The surface this nanobody covers is mostly helical: a patch of valines and leucines mixed with acidic, polar and basic side chains, with a short loop at one edge. It belongs to an HTH arsR-type domain-containing protein from Thermoprotei.

Target sequence: MGRPADADQYVRVLRLLVNTLKDDVRVSLLVELATQGPCSLHSLSRRLGVGHRKVGRALKQLESLGVIRVHSITAGGGRKYKFYSVDEAVGSVLREALKSSHTPT

Starting nanobody: QVQLVESGGGLVQAGGSLRLSCAVSGRTLRVYSMGWFRQAPGKEREFVAGINLLSGKTYVADSAKGRFTISRDNAKNSVYLQMDSLKPEDTALYYCAAGRRIDVSRSRRPEDYDYWGQGTQVTVSS

Every structure and outcome here is a computer prediction, with no binding measured. Each candidate carries mutations made in the parent, the best nanobody so far, and residues are numbered sequentially along each chain.

What happens on changing arginine 101 to valine and aspartate 103 to serine in CDR3? Arg101 hydrogen-bonds to the backbone of target Arg46 and lies against target Leu48 and Gly49, which binder Asp103 only grazes. The candidate ranks far lower, with no reliable placement on the target. Losing the arginine's contacts may be responsible, but the two mutations cannot be separated.

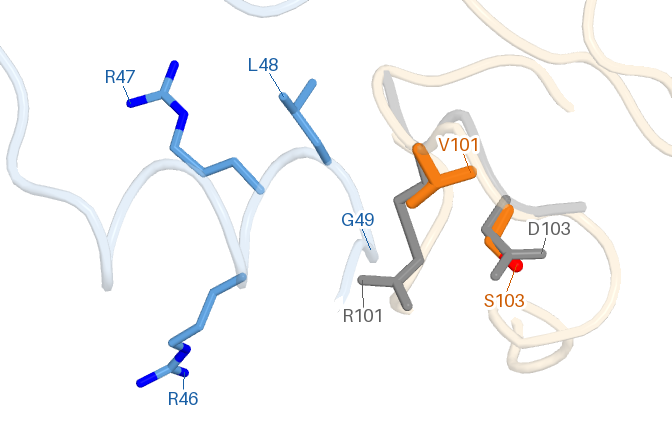
Arginine 101 to valine and aspartate 103 to serine near target Arg46 to Gly49, with old side chains gray, new ones orange and target residues blue. Only one of the repeated predictions is pictured each time, with dashes for its possible hydrogen bonds; only those that persist from model to model count as bonds in the text.

In CDR1, Arg30 forms a salt bridge with target Glu32 and touches Gln36, but sits near the target's like-charged Arg47. How does arginine 30 to methionine fare? Predicted affinity is far lower, and no dependable binding mode emerges. The salt bridge probably outweighs any repulsion.

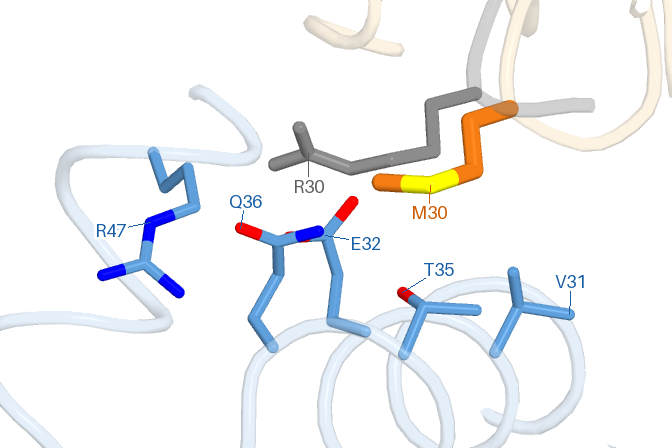
Arginine 30 to methionine near target Glu32, Gln36 and Arg47.

In CDR2, Asn52 hydrogen-bonds to target Asp24, and binder Ser55 rests against it. What about asparagine 52 to arginine with serine 55 to threonine? This pair ranks worse. Both new residues touch Asp24, but no salt bridge replaces the lost hydrogen bond, a possible cause. Elsewhere, binder Leu29 reaches target Thr35, while binder Arg100 leaves target Arg47.

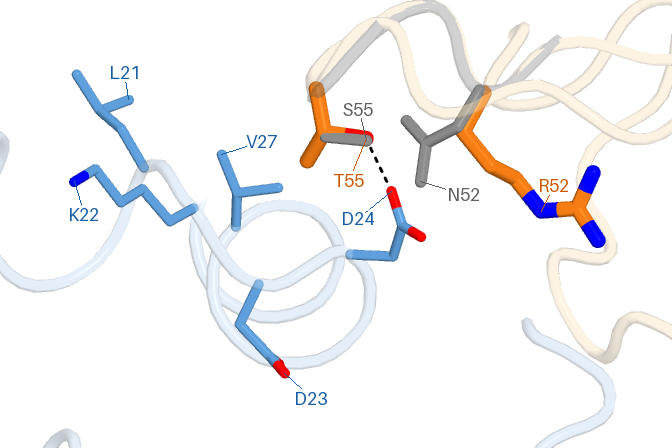
Asparagine 52 to arginine and serine 55 to threonine near target Asp24, with the parent overlaid on the new pose.

Binder Ile102 nestles against target Asp24, Val25 and Val50 and shares a backbone hydrogen bond with Leu48. What follows from isoleucine 102 to threonine, together with arginine 101 to methionine next door? The result is far inferior by the score. Thr102 keeps those contacts and adds a hydrogen bond to target Ser28, while CDR2 gains contacts with Asp24, including a salt bridge from binder Lys57. However, Met101 retains only target Leu48, and binder Arg100 no longer rests on target Arg47. These losses, or a polar threonine beside valines, may outweigh the gains.

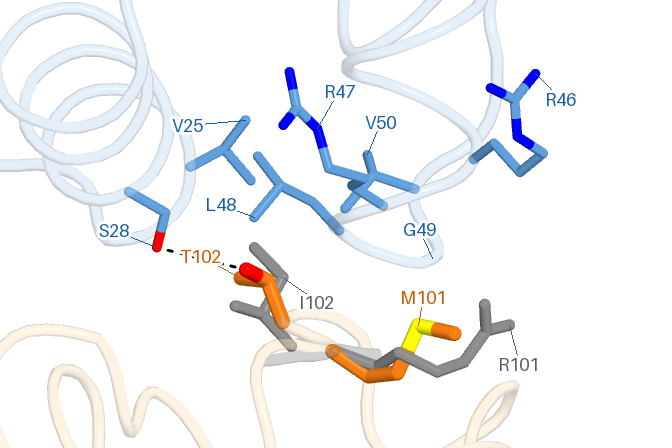
Arginine 101 to methionine and isoleucine 102 to threonine near target Ser28, Arg46 and Leu48.

How about isoleucine 102 to lysine alone, facing that same aspartate and those valines? It ranks far worse, and its position on the target is uncertain. A charge is probably costly beside the valines, even with Asp24 nearby.

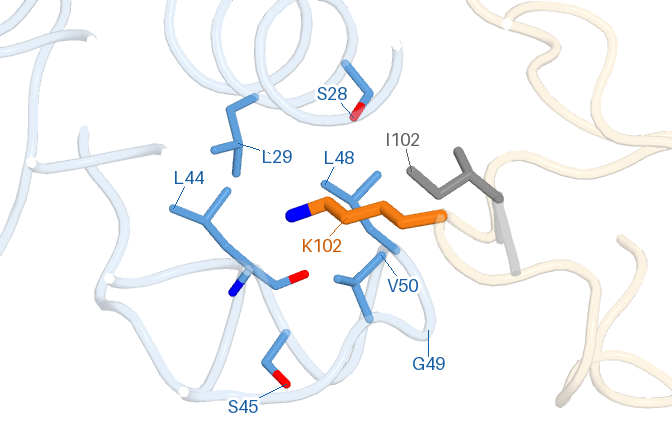
Isoleucine 102 to lysine, overlaid on the parent's pose near target Ser28, Leu48 and Val50.

What if both CDR3 residues along target Leu48 are hydrophobic, through arginine 101 to leucine and isoleucine 102 to phenylalanine? Predicted affinity is much lower, with no trustworthy complex. Leucine cannot supply arginine's side-chain hydrogen bond, and the ring may be too bulky.

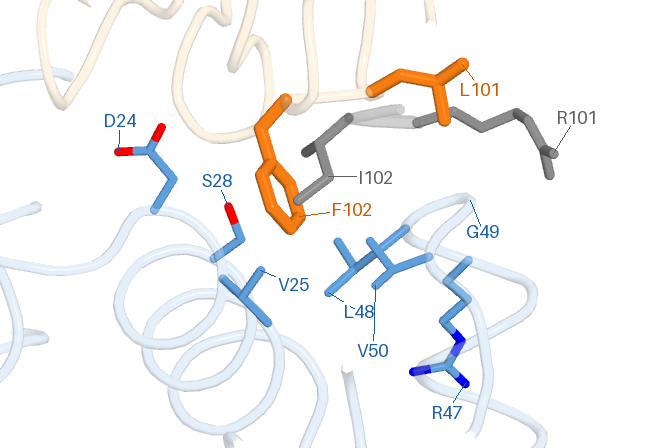
Arginine 101 to leucine and isoleucine 102 to phenylalanine near target Val25, Leu48 and Val50.

And isoleucine 102 to leucine, which shifts a branch of the side chain touching target Asp24, Val25 and Val50? This candidate ranks higher and replaces the starting design as the parent. Leu102 preserves isoleucine's contacts, including the backbone hydrogen bond, and also reaches target Ser28. Its shape likely fits better while staying hydrophobic.

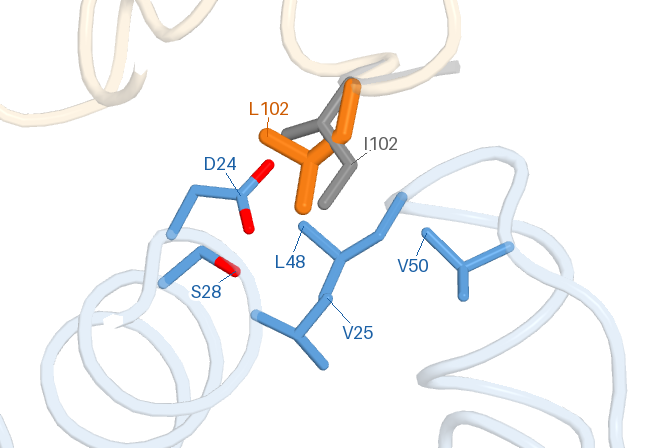
Isoleucine 102 to leucine among target Asp24, Val25, Ser28, Leu48 and Val50.

With Leu102 in place, what does arginine 101 to threonine do at the link to target Arg46, Leu48 and Gly49? The design ranks far lower. Thr101 touches only Leu48, while binder Arg100 and Leu102 lose their packing against target Arg47 and Asp24, respectively. Threonine seems too short to reach the Arg46 backbone.

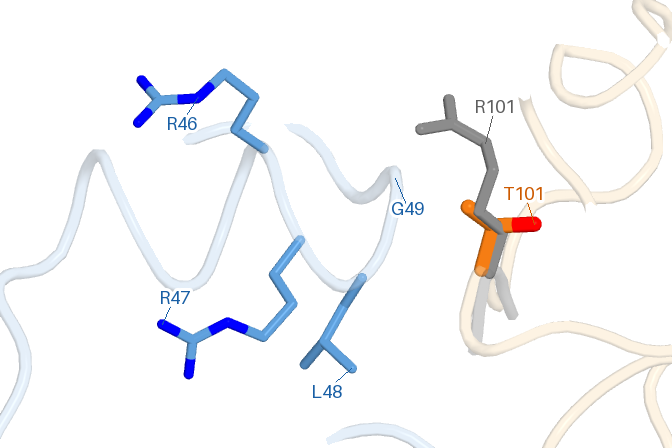
Arginine 101 to threonine near target Arg46 to Gly49.

Binder Arg27, in CDR1, has no steady partner. What comes of arginine 27 to phenylalanine, combined with arginine 101 to leucine at the link to target Arg46? The combination ranks much worse and cannot be placed reliably. Losing Arg101 is the likelier cause, given the threonine result, though Phe27 may contribute.

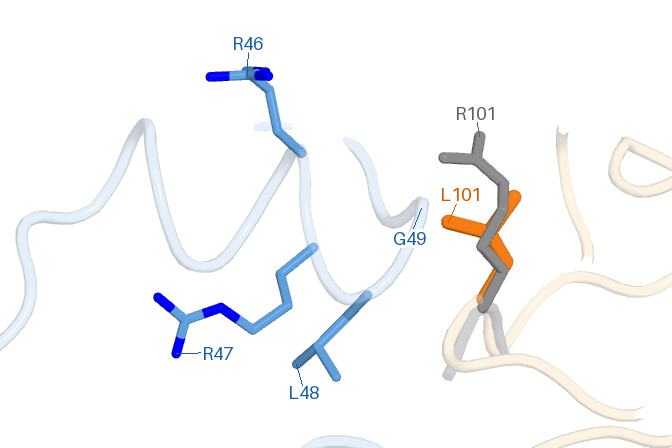
Arginine 101 to leucine, overlaid on the parent's pose near target Arg46 to Gly49.

Binder Tyr32 lies against target Ser28, Val31, Glu32 and Leu48 and hydrogen-bonds to Glu32, while binder Arg100 leans on target Arg47. How do tyrosine 32 to glutamine and arginine 100 to glycine fare together? By the score they are far inferior, and no clear binding mode appears. Removing the ring plausibly costs packing, and glycine may loosen CDR3.

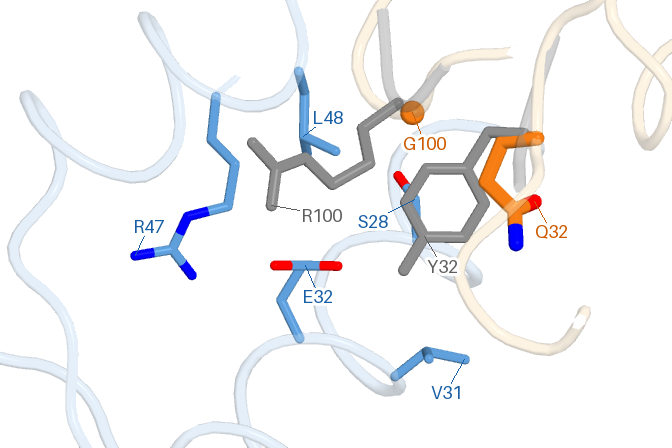
Tyrosine 32 to glutamine and arginine 100 to glycine, overlaid on the parent's pose near target Glu32 and Arg47.

What about tyrosine 32 to histidine alone, offering the same target patch a different ring? Predicted affinity is far lower. His32 touches only target Ser28, suggesting that tyrosine's size and hydroxyl matter. A new salt bridge from binder Arg100 to target Glu32, and contact between binder Arg27 and target His102, do not compensate.

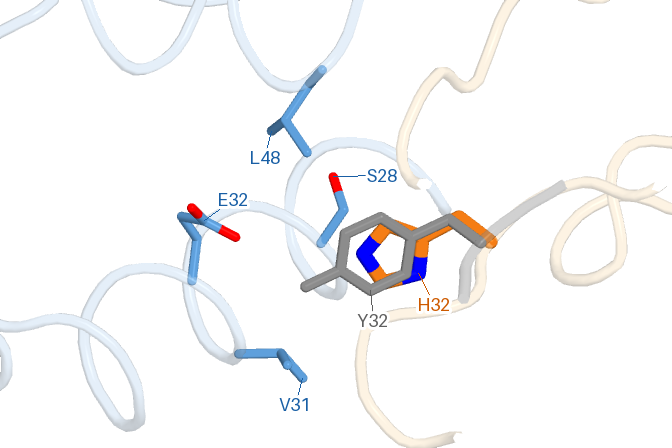
Tyrosine 32 to histidine near target Ser28, Val31, Glu32 and Leu48.

Does arginine 27 to threonine matter, at a position without lasting target contact? The candidate ranks about the same, so the parent stays. Thr27 merely brushes target His102, apparently too lightly to count.

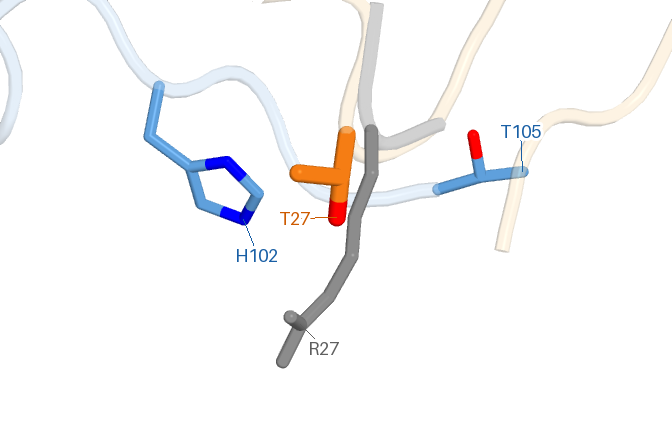
Arginine 27 to threonine near target His102 and Thr105.

How does arginine 101 to tyrosine suit the site against target Arg46, Leu48 and Gly49? It ranks lower. Tyr101 lies along target Arg47, Leu48 and Gly49, but the hydrogen bond to Arg46 is gone, and binder Arg100 loses contact with Arg47. The ring's broad packing may explain why it costs less than threonine.

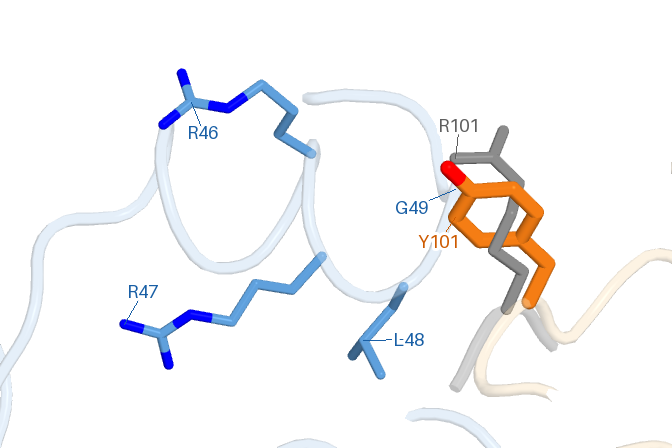
Arginine 101 to tyrosine near target Arg46 to Gly49.

The binder's own Val31 makes no consistent target contact. What is the effect of valine 31 to arginine? The design ranks far worse, with no convincing placement. The parent's contacts do not explain this; perhaps arginine disturbs CDR1 between Arg30 and Tyr32.

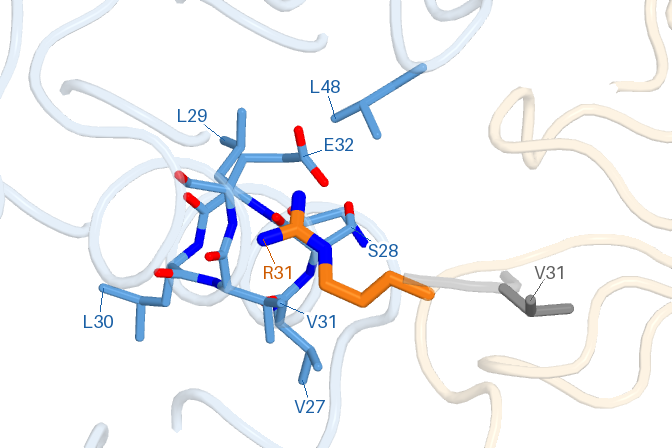
Valine 31 to arginine, overlaid on the parent's pose near target Ser28, Val31 and Glu32.

In CDR1, Leu29 touches target Val31 and Leu98. What does leucine 29 to aspartate bring? Predicted affinity is essentially unchanged, and the mutation is not kept. Asp29 retains only Leu98, but binder Gly26 gains a backbone hydrogen bond with target Thr103, and binder Arg27 meets target His102, possibly offsetting the loss.

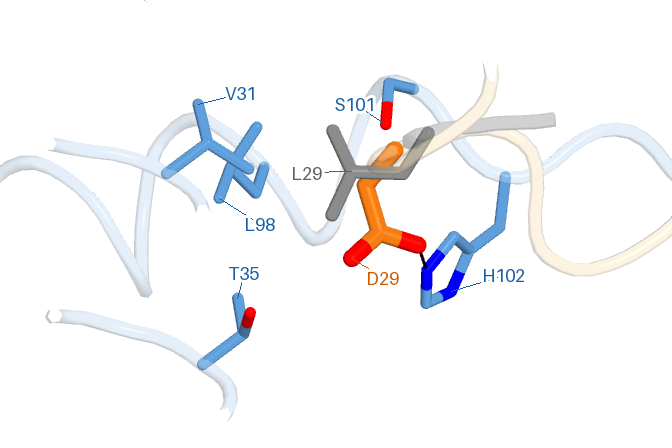
Leucine 29 to aspartate near target Val31, Leu98 and His102.

What if arginine 100 to phenylalanine removes the positive charge resting against target Arg47? The candidate ranks roughly level with the parent, which stays. Phe100 only skims target Arg47 and Leu48, so any relief of repulsion may be cancelled by looser packing.

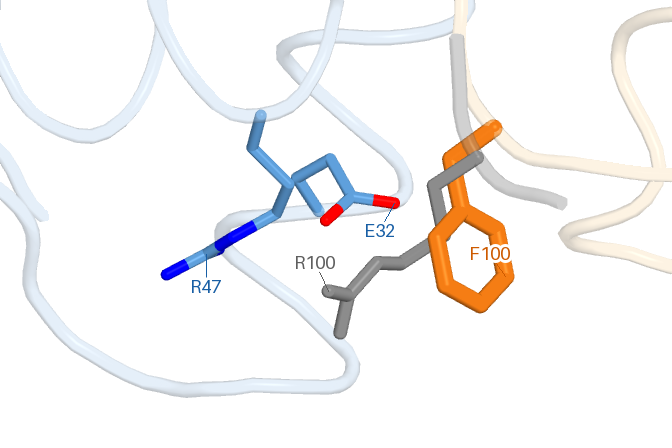
Arginine 100 to phenylalanine near target Glu32 and Arg47.

How does leucine 29 to isoleucine, at the contact with target Val31 and Leu98, combine with arginine 100 to glutamine, at target Arg47? The pair is superior by the score, and both are kept. Ile29 touches only Leu98, while Gln100 stays against Arg47 and hydrogen-bonds to target Glu32. A neutral amide plausibly suits a spot between opposite charges, though neither mutation is tested alone.

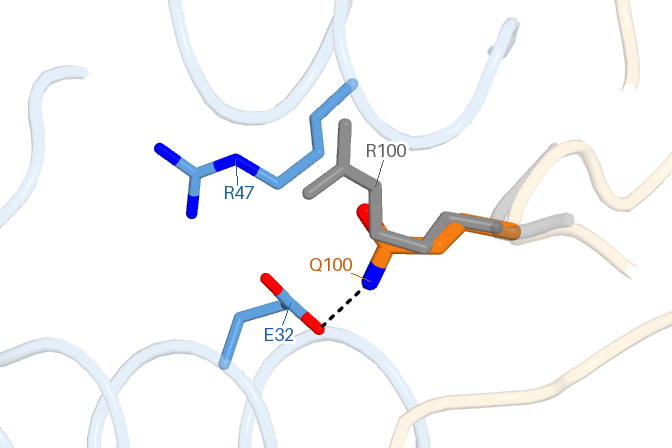
Arginine 100 to glutamine near target Glu32 and Arg47.

This candidate is the best overall, carrying leucine 29 to isoleucine, arginine 100 to glutamine and isoleucine 102 to leucine. It ranks far higher than the starting nanobody, and its interface is predicted with moderate confidence.

Final nanobody: QVQLVESGGGLVQAGGSLRLSCAVSGRTIRVYSMGWFRQAPGKEREFVAGINLLSGKTYVADSAKGRFTISRDNAKNSVYLQMDSLKPEDTALYYCAAGQRLDVSRSRRPEDYDYWGQGTQVTVSS

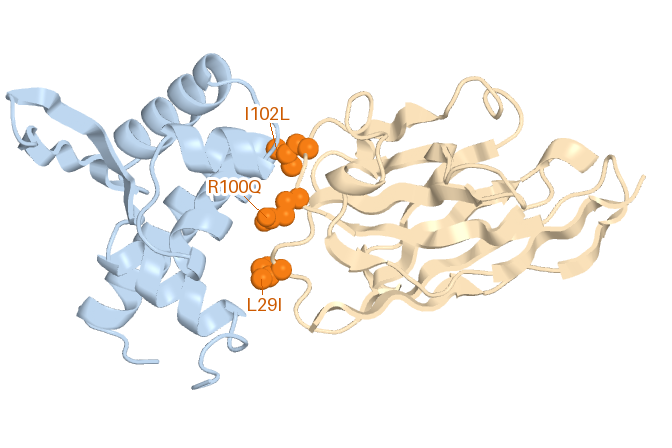
The final complex, with the target pale blue, the binder pale orange and the side chains that differ from the start as orange spheres.

Against this target, the predictions favor an interface carried by binder positions 30, 32, 101 and 102. In CDR1, they prefer arginine at 30 to pair with target Glu32, and tyrosine at 32 to cover the neighboring helical surface and hydrogen-bond to that same glutamate. In CDR3, they prefer arginine at 101 to reach the backbone of target Arg46, and a medium-sized aliphatic residue at 102, leucine above isoleucine, against target Val25 and Val50.

Support for binder Asn52, Gln100 and Ile29 is less direct, since it comes from paired mutations, and positions 27, 29 and 100 tolerate some variety. The predictions argue against replacing binder Arg30, Tyr32 or Arg101, placing lysine at 102, or introducing arginine at 31, even though that position has no steady contact with the target.